A cysteine on a β-strand lies at the heart of this site on the MATH domain of Arabidopsis thaliana At3g58340, a MATH and coiled-coil domain-containing protein. The binder is a 75-residue miniprotein. All structures here are predicted, and every outcome comes from comparing computed interfaces, not from measurement.

Target sequence: DKKFCWEIKNFSSLNSERCHSVPVVIGDCKWRLVAFPKGYKADYLSLYLEVADFKSLPSGWRRYVKFRACIVNQLSQELSVQQETQRWFDQNAPGWGFENMLLLTELNAKDGGFLVNGQVMIVAEV

Starting binder: MTFLEALAREEPAILVVRDNDDPDGSQFMLFMPNPDDADAFVAEVKAAGNFTVLAEVDPSMTPEERLAKLEEVLQ

Co-folded model of the target and the binder:
């Protein structure tokens, strides 16, 4: 297992509809986080775990993963928002996650604790 | 308490790194599952070649020292 915190700097000024972390090696492949800071299909921050180089993996590959994610409340940790899932990742579904992780109005709220100094922090445990 | 205050108390071993290729300067805190293996973990990160180690927070530090180091590098 690996546990890490991804600090997304300049969150409010991101130009793309999605952003991703650098890959982290866990076991025998590379994993990355993918976030939709302006929402994907709804007014929520969406967050996914993805196999970064899935096209280079052998046909028929599969990985069973427990993925826990936390959108950090930087001012008051007990207000952080956490979700978890346990899933098979494979060539047909190389990414899984949470479409409705946190309401964007709550994420962007002044003094709400999630967006501080233009930065958002996400803890992942894989 | 704040997130960093909680980390300073609960996570005795943290490696803070920056991706040398990220134009936005994103940082990562890698939580070491066994702090006794810190040297091996640092060596693994250095061997990867694309990260700069910004700080190490370890069990020899007090919680106050750990918090100060985290605040300096992350804020």
């Amino acid at each position: 297992d690996k546990k890490f915190c991804w600090e997304i700097k300049n969150f409010s000024s991101l130009n793309s509809e999605r952003c991703h972390s650098v890959p982290v090696v866990i076991g025998d492949c590379k994993w990355r986080l993918v976030a939709f800071p302006k929402g994907y299909k709804a007014d929520y921050l969406s967050l996914y775990l993805e196999v970064a180089d899935f096209k280079s993996l052998p046909s028929g590959w599969r990985r069973y993963v427990k993925f826990r994610a936390c959108i950090v409340n930087q001012l008051s940790q007990e207000l952080s928002v956490q979700q978890e899932t346990q899933r098979w990742f494979d060539q047909n579904a190389p990414g899984w996650g949470f479409e409705n992780m946190l309401l964007l109005t709550e994420l962007n709220a002044k003094d709400g604790g999630f967006l501080v100094n233009g930065q958002v922090m996400i803890v992942a445990e894989v | 308490m704040t997130f960093l205050e909680a980390l300073a108390r609960e996570e005795p071993a943290i490696l803070v790194v920056r991706d040398n290729d990220d134009p936005d300067g994103s940082q990562f805190m890698l939580f070491m599952p066994n702090p006794d293996d810190a040297d091996a973990f640092v060596a693994e990160v250095k061997a990867a070649g694309n990260f700069t180690v910004l700080a190490e927070v370890d069990p020899s530090m007090t919680p106050e020292e750990r918090l100060a180091k985290l605040e300096e590098v992350l804020q």

The binder's second strand pairs with that target strand, its Gln27, Met29 and Phe31 making backbone hydrogen bonds to target Glu7, Cys5 and Lys3. From the binder's first helix, Phe3 nestles among target Cys5, Val72, Gln74, Met121 and Val123.

## Variant 1: Q27V and L30F

On the pairing strand, binder Gln27 rests against target Lys9, while Leu30 only grazes target Lys3 and Phe4. Predicted affinity rises, making this the running best. Val27 keeps the old contacts, and Phe30 packs against target Phe4 and Val24. The ring probably fills a hydrophobic patch better, though valine's preference for strands may also contribute.

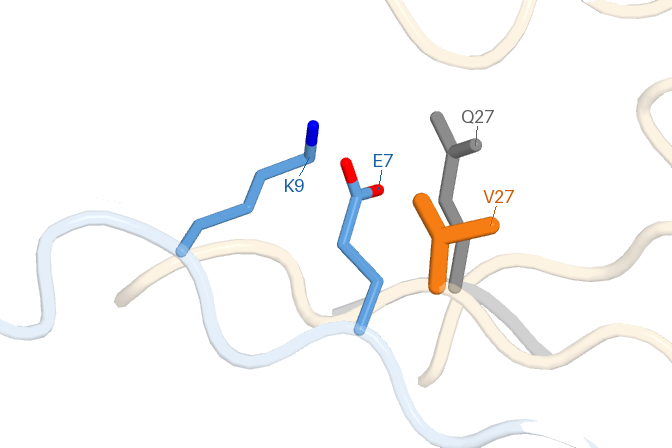
Q27V beside target Glu7 and Lys9, with the old side chain gray, the new one orange and target residues blue. Only one of the repeated predictions is pictured each time, with dashes for its possible hydrogen bonds; the text follows the consensus of the predictions, so the two can differ.

## Variant 2: V27H and F28Q

Binder Val27 leans on target Lys9, and Phe28 on target Trp6, Ser21 and Val22. The variant is probably inferior by the score and is set aside. His27 adds a hydrogen bond to target Glu7, but Gln28 hardly engages its neighbours, so lost packing may outweigh the polar gain.

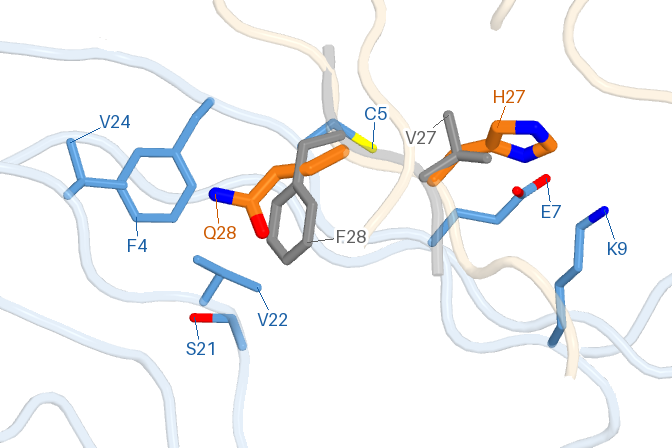
V27H and F28Q with target Glu7, Lys9, Ser21 and Val22.

## Variant 3: F28H and V73A

Binder Phe28 covers target Trp6, Ser21 and Val22; Val73, in the binder's third helix, has no steady partner. Predicted binding is about the same, and neither edit is kept. His28 packs against target Trp6 and Val22 and bonds to the latter's backbone, which may compensate for its smaller ring.

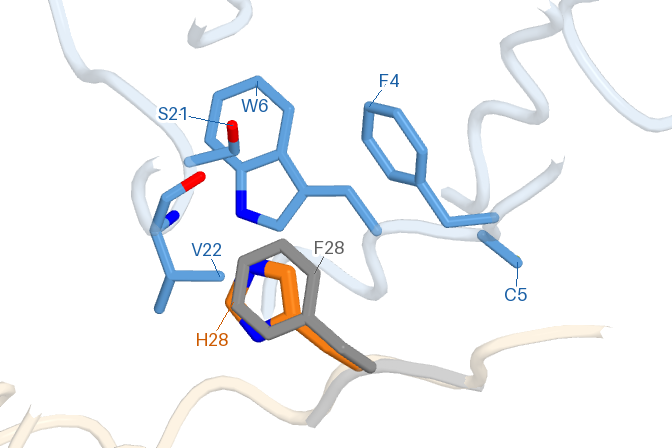
F28H among target Trp6, Ser21 and Val22.

## Variant 4: D24G and F28M

Binder loop residue Asp24 skims target Lys9, Asn10 and Leu14, and Phe28 occupies the patch by target Trp6. The variant ties with the running best, which stays. Met28 reaches target Phe4, Trp6 and Val22, suggesting that a flexible hydrophobe can stand in for the ring.

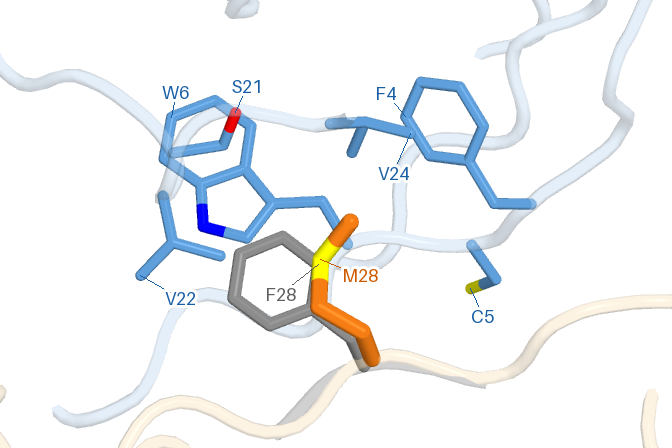
F28M among target Phe4, Trp6 and Val22.

## Variant 5: G25K and V27Y

Binder Gly25, in the loop, brushes target Lys9, against which Val27 packs. The pair underperforms in silico and is dropped. Lys25 gains nothing; Tyr27 adds packing with target Glu7, but binder Phe30 loses target Phe4. Either tyrosine's bulk or the loss of a flexible glycine could shift the strand.

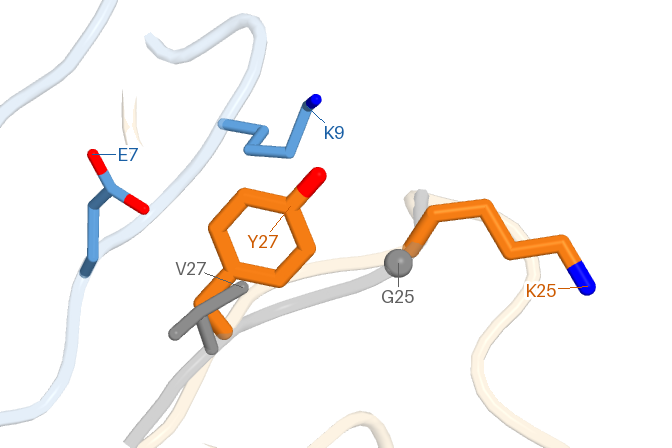
V27Y and G25K near target Glu7 and Lys9.

## Variant 6: A6Y and L15V

Ala6, in the binder's first helix, touches target Gln77, while Leu15 in its first strand makes no lasting contact. Predicted binding is stronger, and both edits carry forward. Tyr6 still meets target Gln77, now joined by binder Phe3. The ring may give that glutamine a broader surface, but neither edit is tested alone.

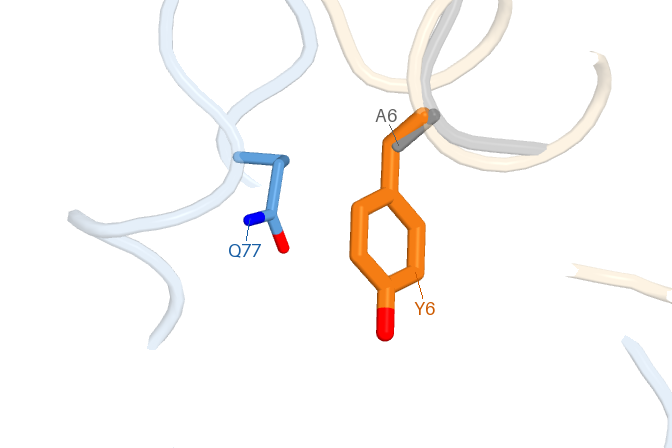
A6Y against target Gln77.

## Variant 7: G25M and F41D

Binder Gly25 lies just within reach of target Lys9, and Phe41, in the second helix, contacts target Lys2. Predicted affinity holds level, so the running best stands. Met25 remains marginal, and Asp41 makes no steady contact despite a charge complementary to lysine. The packing at binder position 41 seems dispensable.

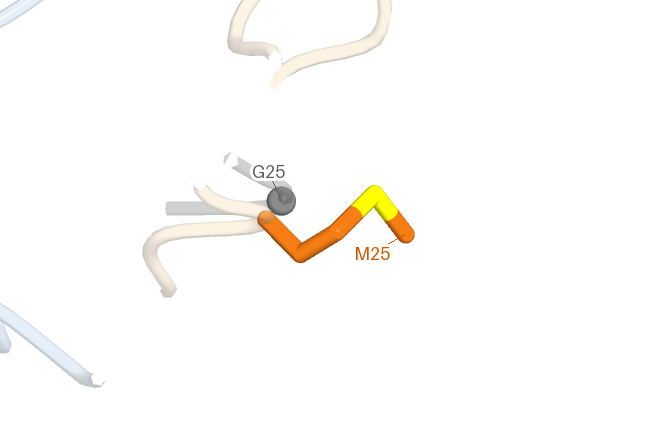
G25M, with no target residue near enough to draw.

## Variant 8: D19N and F30L

Asp19, on the binder's first strand, touches target Val22; Phe30 spans target Lys2, Phe4 and Val24. Predicted binding is weaker, and the edits are discarded. Asn19 keeps its contact, whereas Leu30 scarcely reaches the target and binder Phe28 loses target Trp6 and Ser21. Together with variant 1, this points to the ring at position 30.

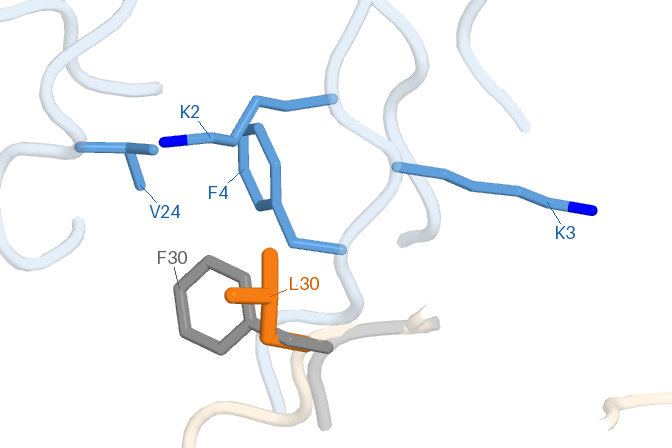
F30L with target Lys2, Lys3, Phe4 and Val24.

## Variant 9: A55G and V73A

Neither Ala55, in the binder's third strand, nor Val73 steadily touches the target. The variant is slightly superior by the score and becomes the running best. The smaller replacements also stay off the interface, and the contacts do not explain the gain.

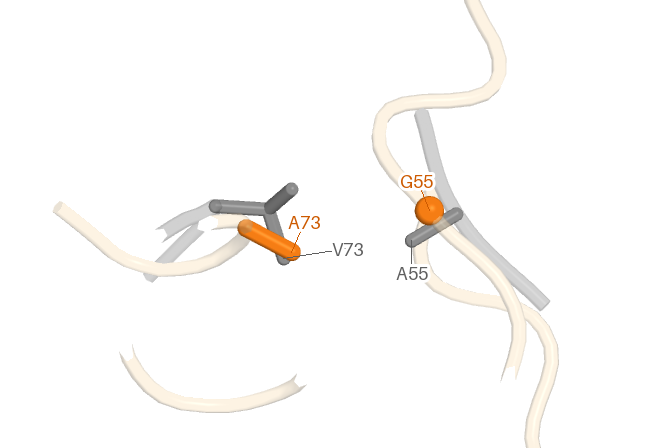
A55G and V73A, with no target residue close enough to show.

## Variant 10: D24L and F28W

Binder Asp24 hovers by the target's Asn10 loop, while Phe28 contacts target Phe4, Trp6, Ser21 and Val22. Predicted affinity is essentially unchanged, and neither edit is retained. Leu24 finds target Cys19 and Trp28 adds target Val24, which binder Phe30 gives up. The larger ring may simply redistribute the packing.

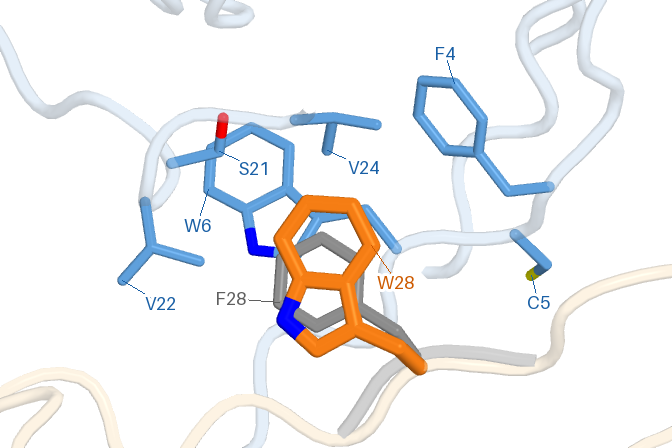
F28W among target Phe4, Trp6, Val22 and Val24.

## Variant 11: F51V

Phe51, on the binder's third strand, presses against target Val22. This single edit outperforms the running best in silico and is adopted. Val51 makes only glancing contact, but binder Asp24 now hydrogen-bonds to target Asn10, and binder Phe41 and Glu44 regain target Lys2, the latter through a salt bridge. Removing bulk plausibly lets the binder settle better.

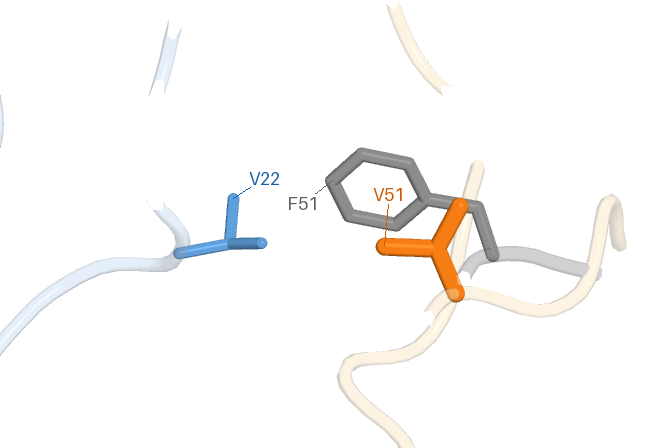
F51V beside target Val22.

## Variant 12: D19I and F28W

Binder Asp19 now only grazes target Val22, part of the patch beneath binder Phe28. Predicted affinity falls sharply, and the pair is rejected. Ile19 and Trp28 both contact target Val22, while binder Phe30 again loses target Val24. Tryptophan is tolerated in variant 10, so the cause may be isoleucine, their combined bulk or the changed background.

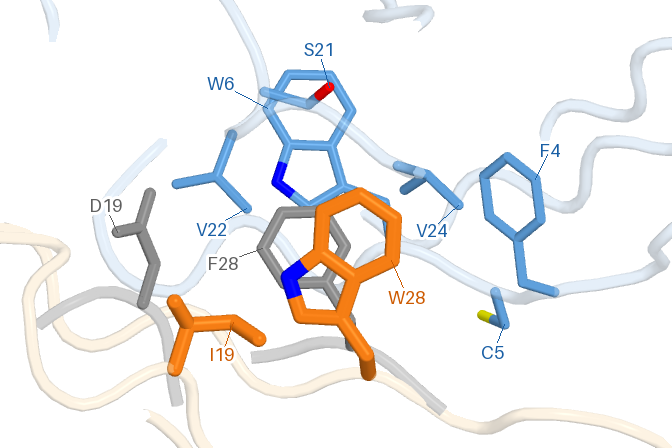
F28W and D19I around target Trp6, Val22 and Val24.

## Variant 13: M29Q and A48S

Binder Met29 both pairs with and packs against target Cys5. Ala48, in the binder's second helix, sits on target Val24 and Val25, its backbone bonded to target Lys30. The variant is far inferior by the score and goes no further. The binder cannot be placed reliably, so there are no new contacts to read. Both edits put polar groups into nonpolar contacts, and either could be responsible.

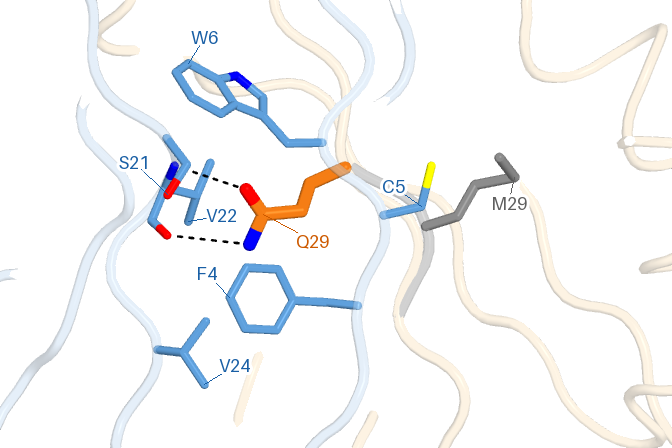
M29Q near target Phe4, Cys5 and Trp6, with the old binder laid onto the new pose.

## Variant 14: D19I and A48L

Binder Asp19 skims target Val22, and Ala48 tucks against target Val24 and Val25. Predicted binding weakens, leaving the running best in place. Ile19 gains packing on that first valine, but Leu48 loses all steady contact. Leucine may be too large, although D19I is shared with variant 12 and could also be costly.

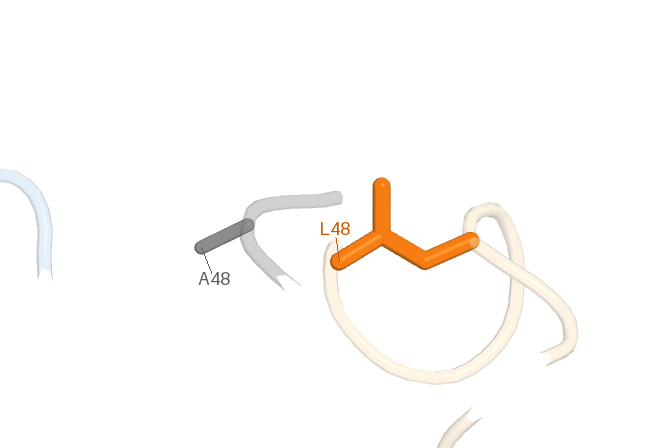
A48L, with the old binder overlaid on the new pose and no target residue in drawing range.

## Variant 15: T2H and F28I

Near the binder's N-terminus, Thr2 touches target Leu75; Phe28 fills its usual patch around target Trp6. The two designs perform alike in silico, and the edits are left behind. His2 keeps its partner, and Ile28 holds target Phe4, Trp6 and Val22, apparently enough hydrophobic contact without a ring.

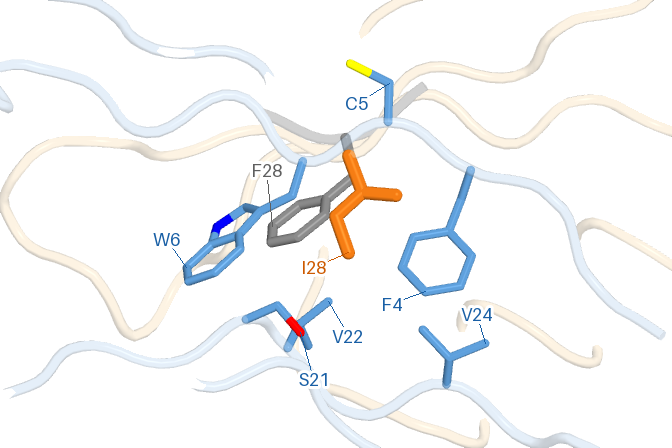
F28I among target Phe4, Trp6 and Val22.

## Variant 16: M1F and F3V

Binder Met1 makes a backbone hydrogen bond with target Gln77, and Phe3 fills the pocket lined by target Cys5, Val72, Met121 and Val123. Predicted binding is far weaker, so neither edit stays. No trustworthy arrangement of the complex emerges. Valine probably leaves the pocket underfilled, though M1F cannot be excluded.

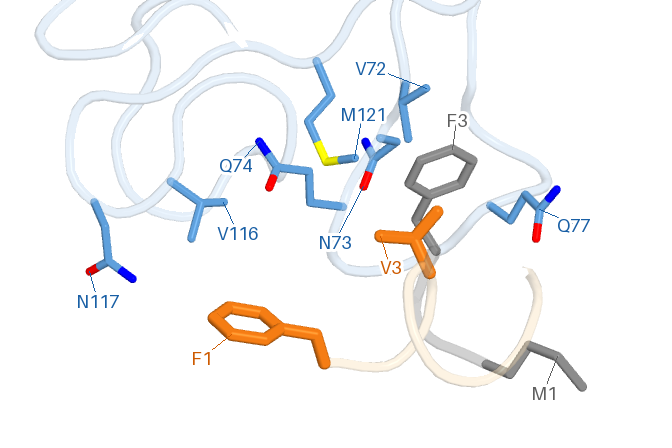
F3V and M1F near target Val72, Gln74, Gln77 and Met121.

## Variant 17: S26N and A48G

Binder loop residue Ser26 lightly touches target Trp6, Glu7 and Lys9, while Ala48 rests on target Val24 and Val25. The variant underperforms in silico by a wide margin and is not kept. Asn26 gains target Ile8 and a bond to the target Lys9 backbone. Gly48 retains its bond to target Lys30 but loses both valines. The missing methyl, perhaps with a less stable helix, is a likely cause, though S26N may contribute.

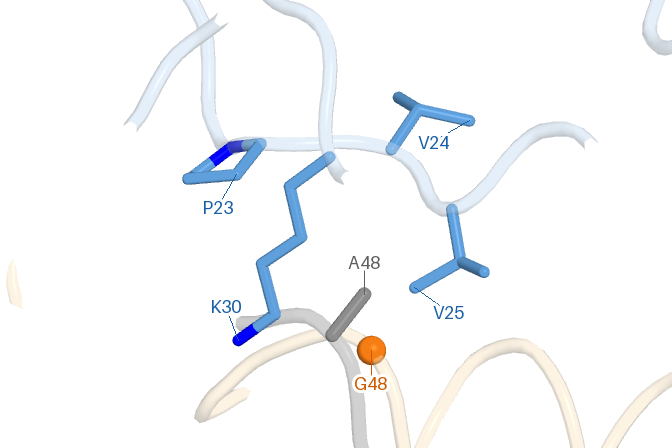
A48G beside target Val24, Val25 and Lys30.

## The resulting design

Variant 11 is the overall best, far superior to the start by the score and with a confidently predicted interface. It carries A6Y, L15V, Q27V, L30F, F51V, A55G and V73A.

Final binder: MTFLEYLAREEPAIVVVRDNDDPDGSVFMFFMPNPDDADAFVAEVKAAGNVTVLGEVDPSMTPEERLAKLEEALQ

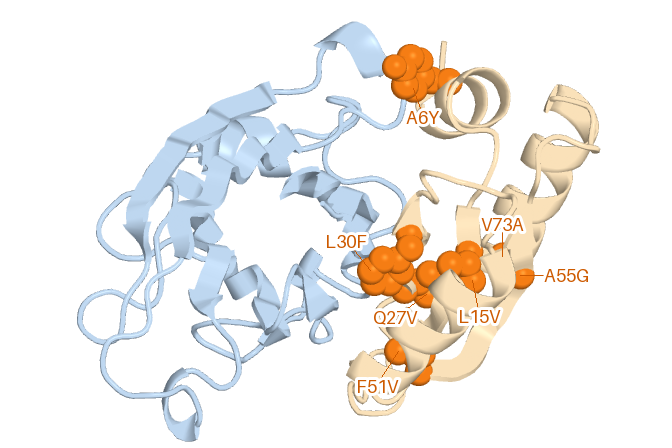
The final complex, target pale blue and binder pale orange, with side chains that differ from the start as orange spheres.

## What the target wants

The predictions favor a binder strand paired with target Lys3, Cys5 and Glu7 and flanked by hydrophobic packing. On the binder, that means phenylalanine at 3 for the pocket, methionine at 29 against the cysteine, phenylalanine at 30 over target Phe4 and Val24, and alanine at 48, each inferred from paired edits. Valine is preferred to phenylalanine at 51, and binder Tyr6 and Val27 accompany gains.

Binder position 28 accepts varied side chains provided they pack, which glutamine hardly does. The predictions argue against shrinking 3 or 30, making 29 and 48 polar together, changing the size of 48, and crowding target Val22 with isoleucine at 19.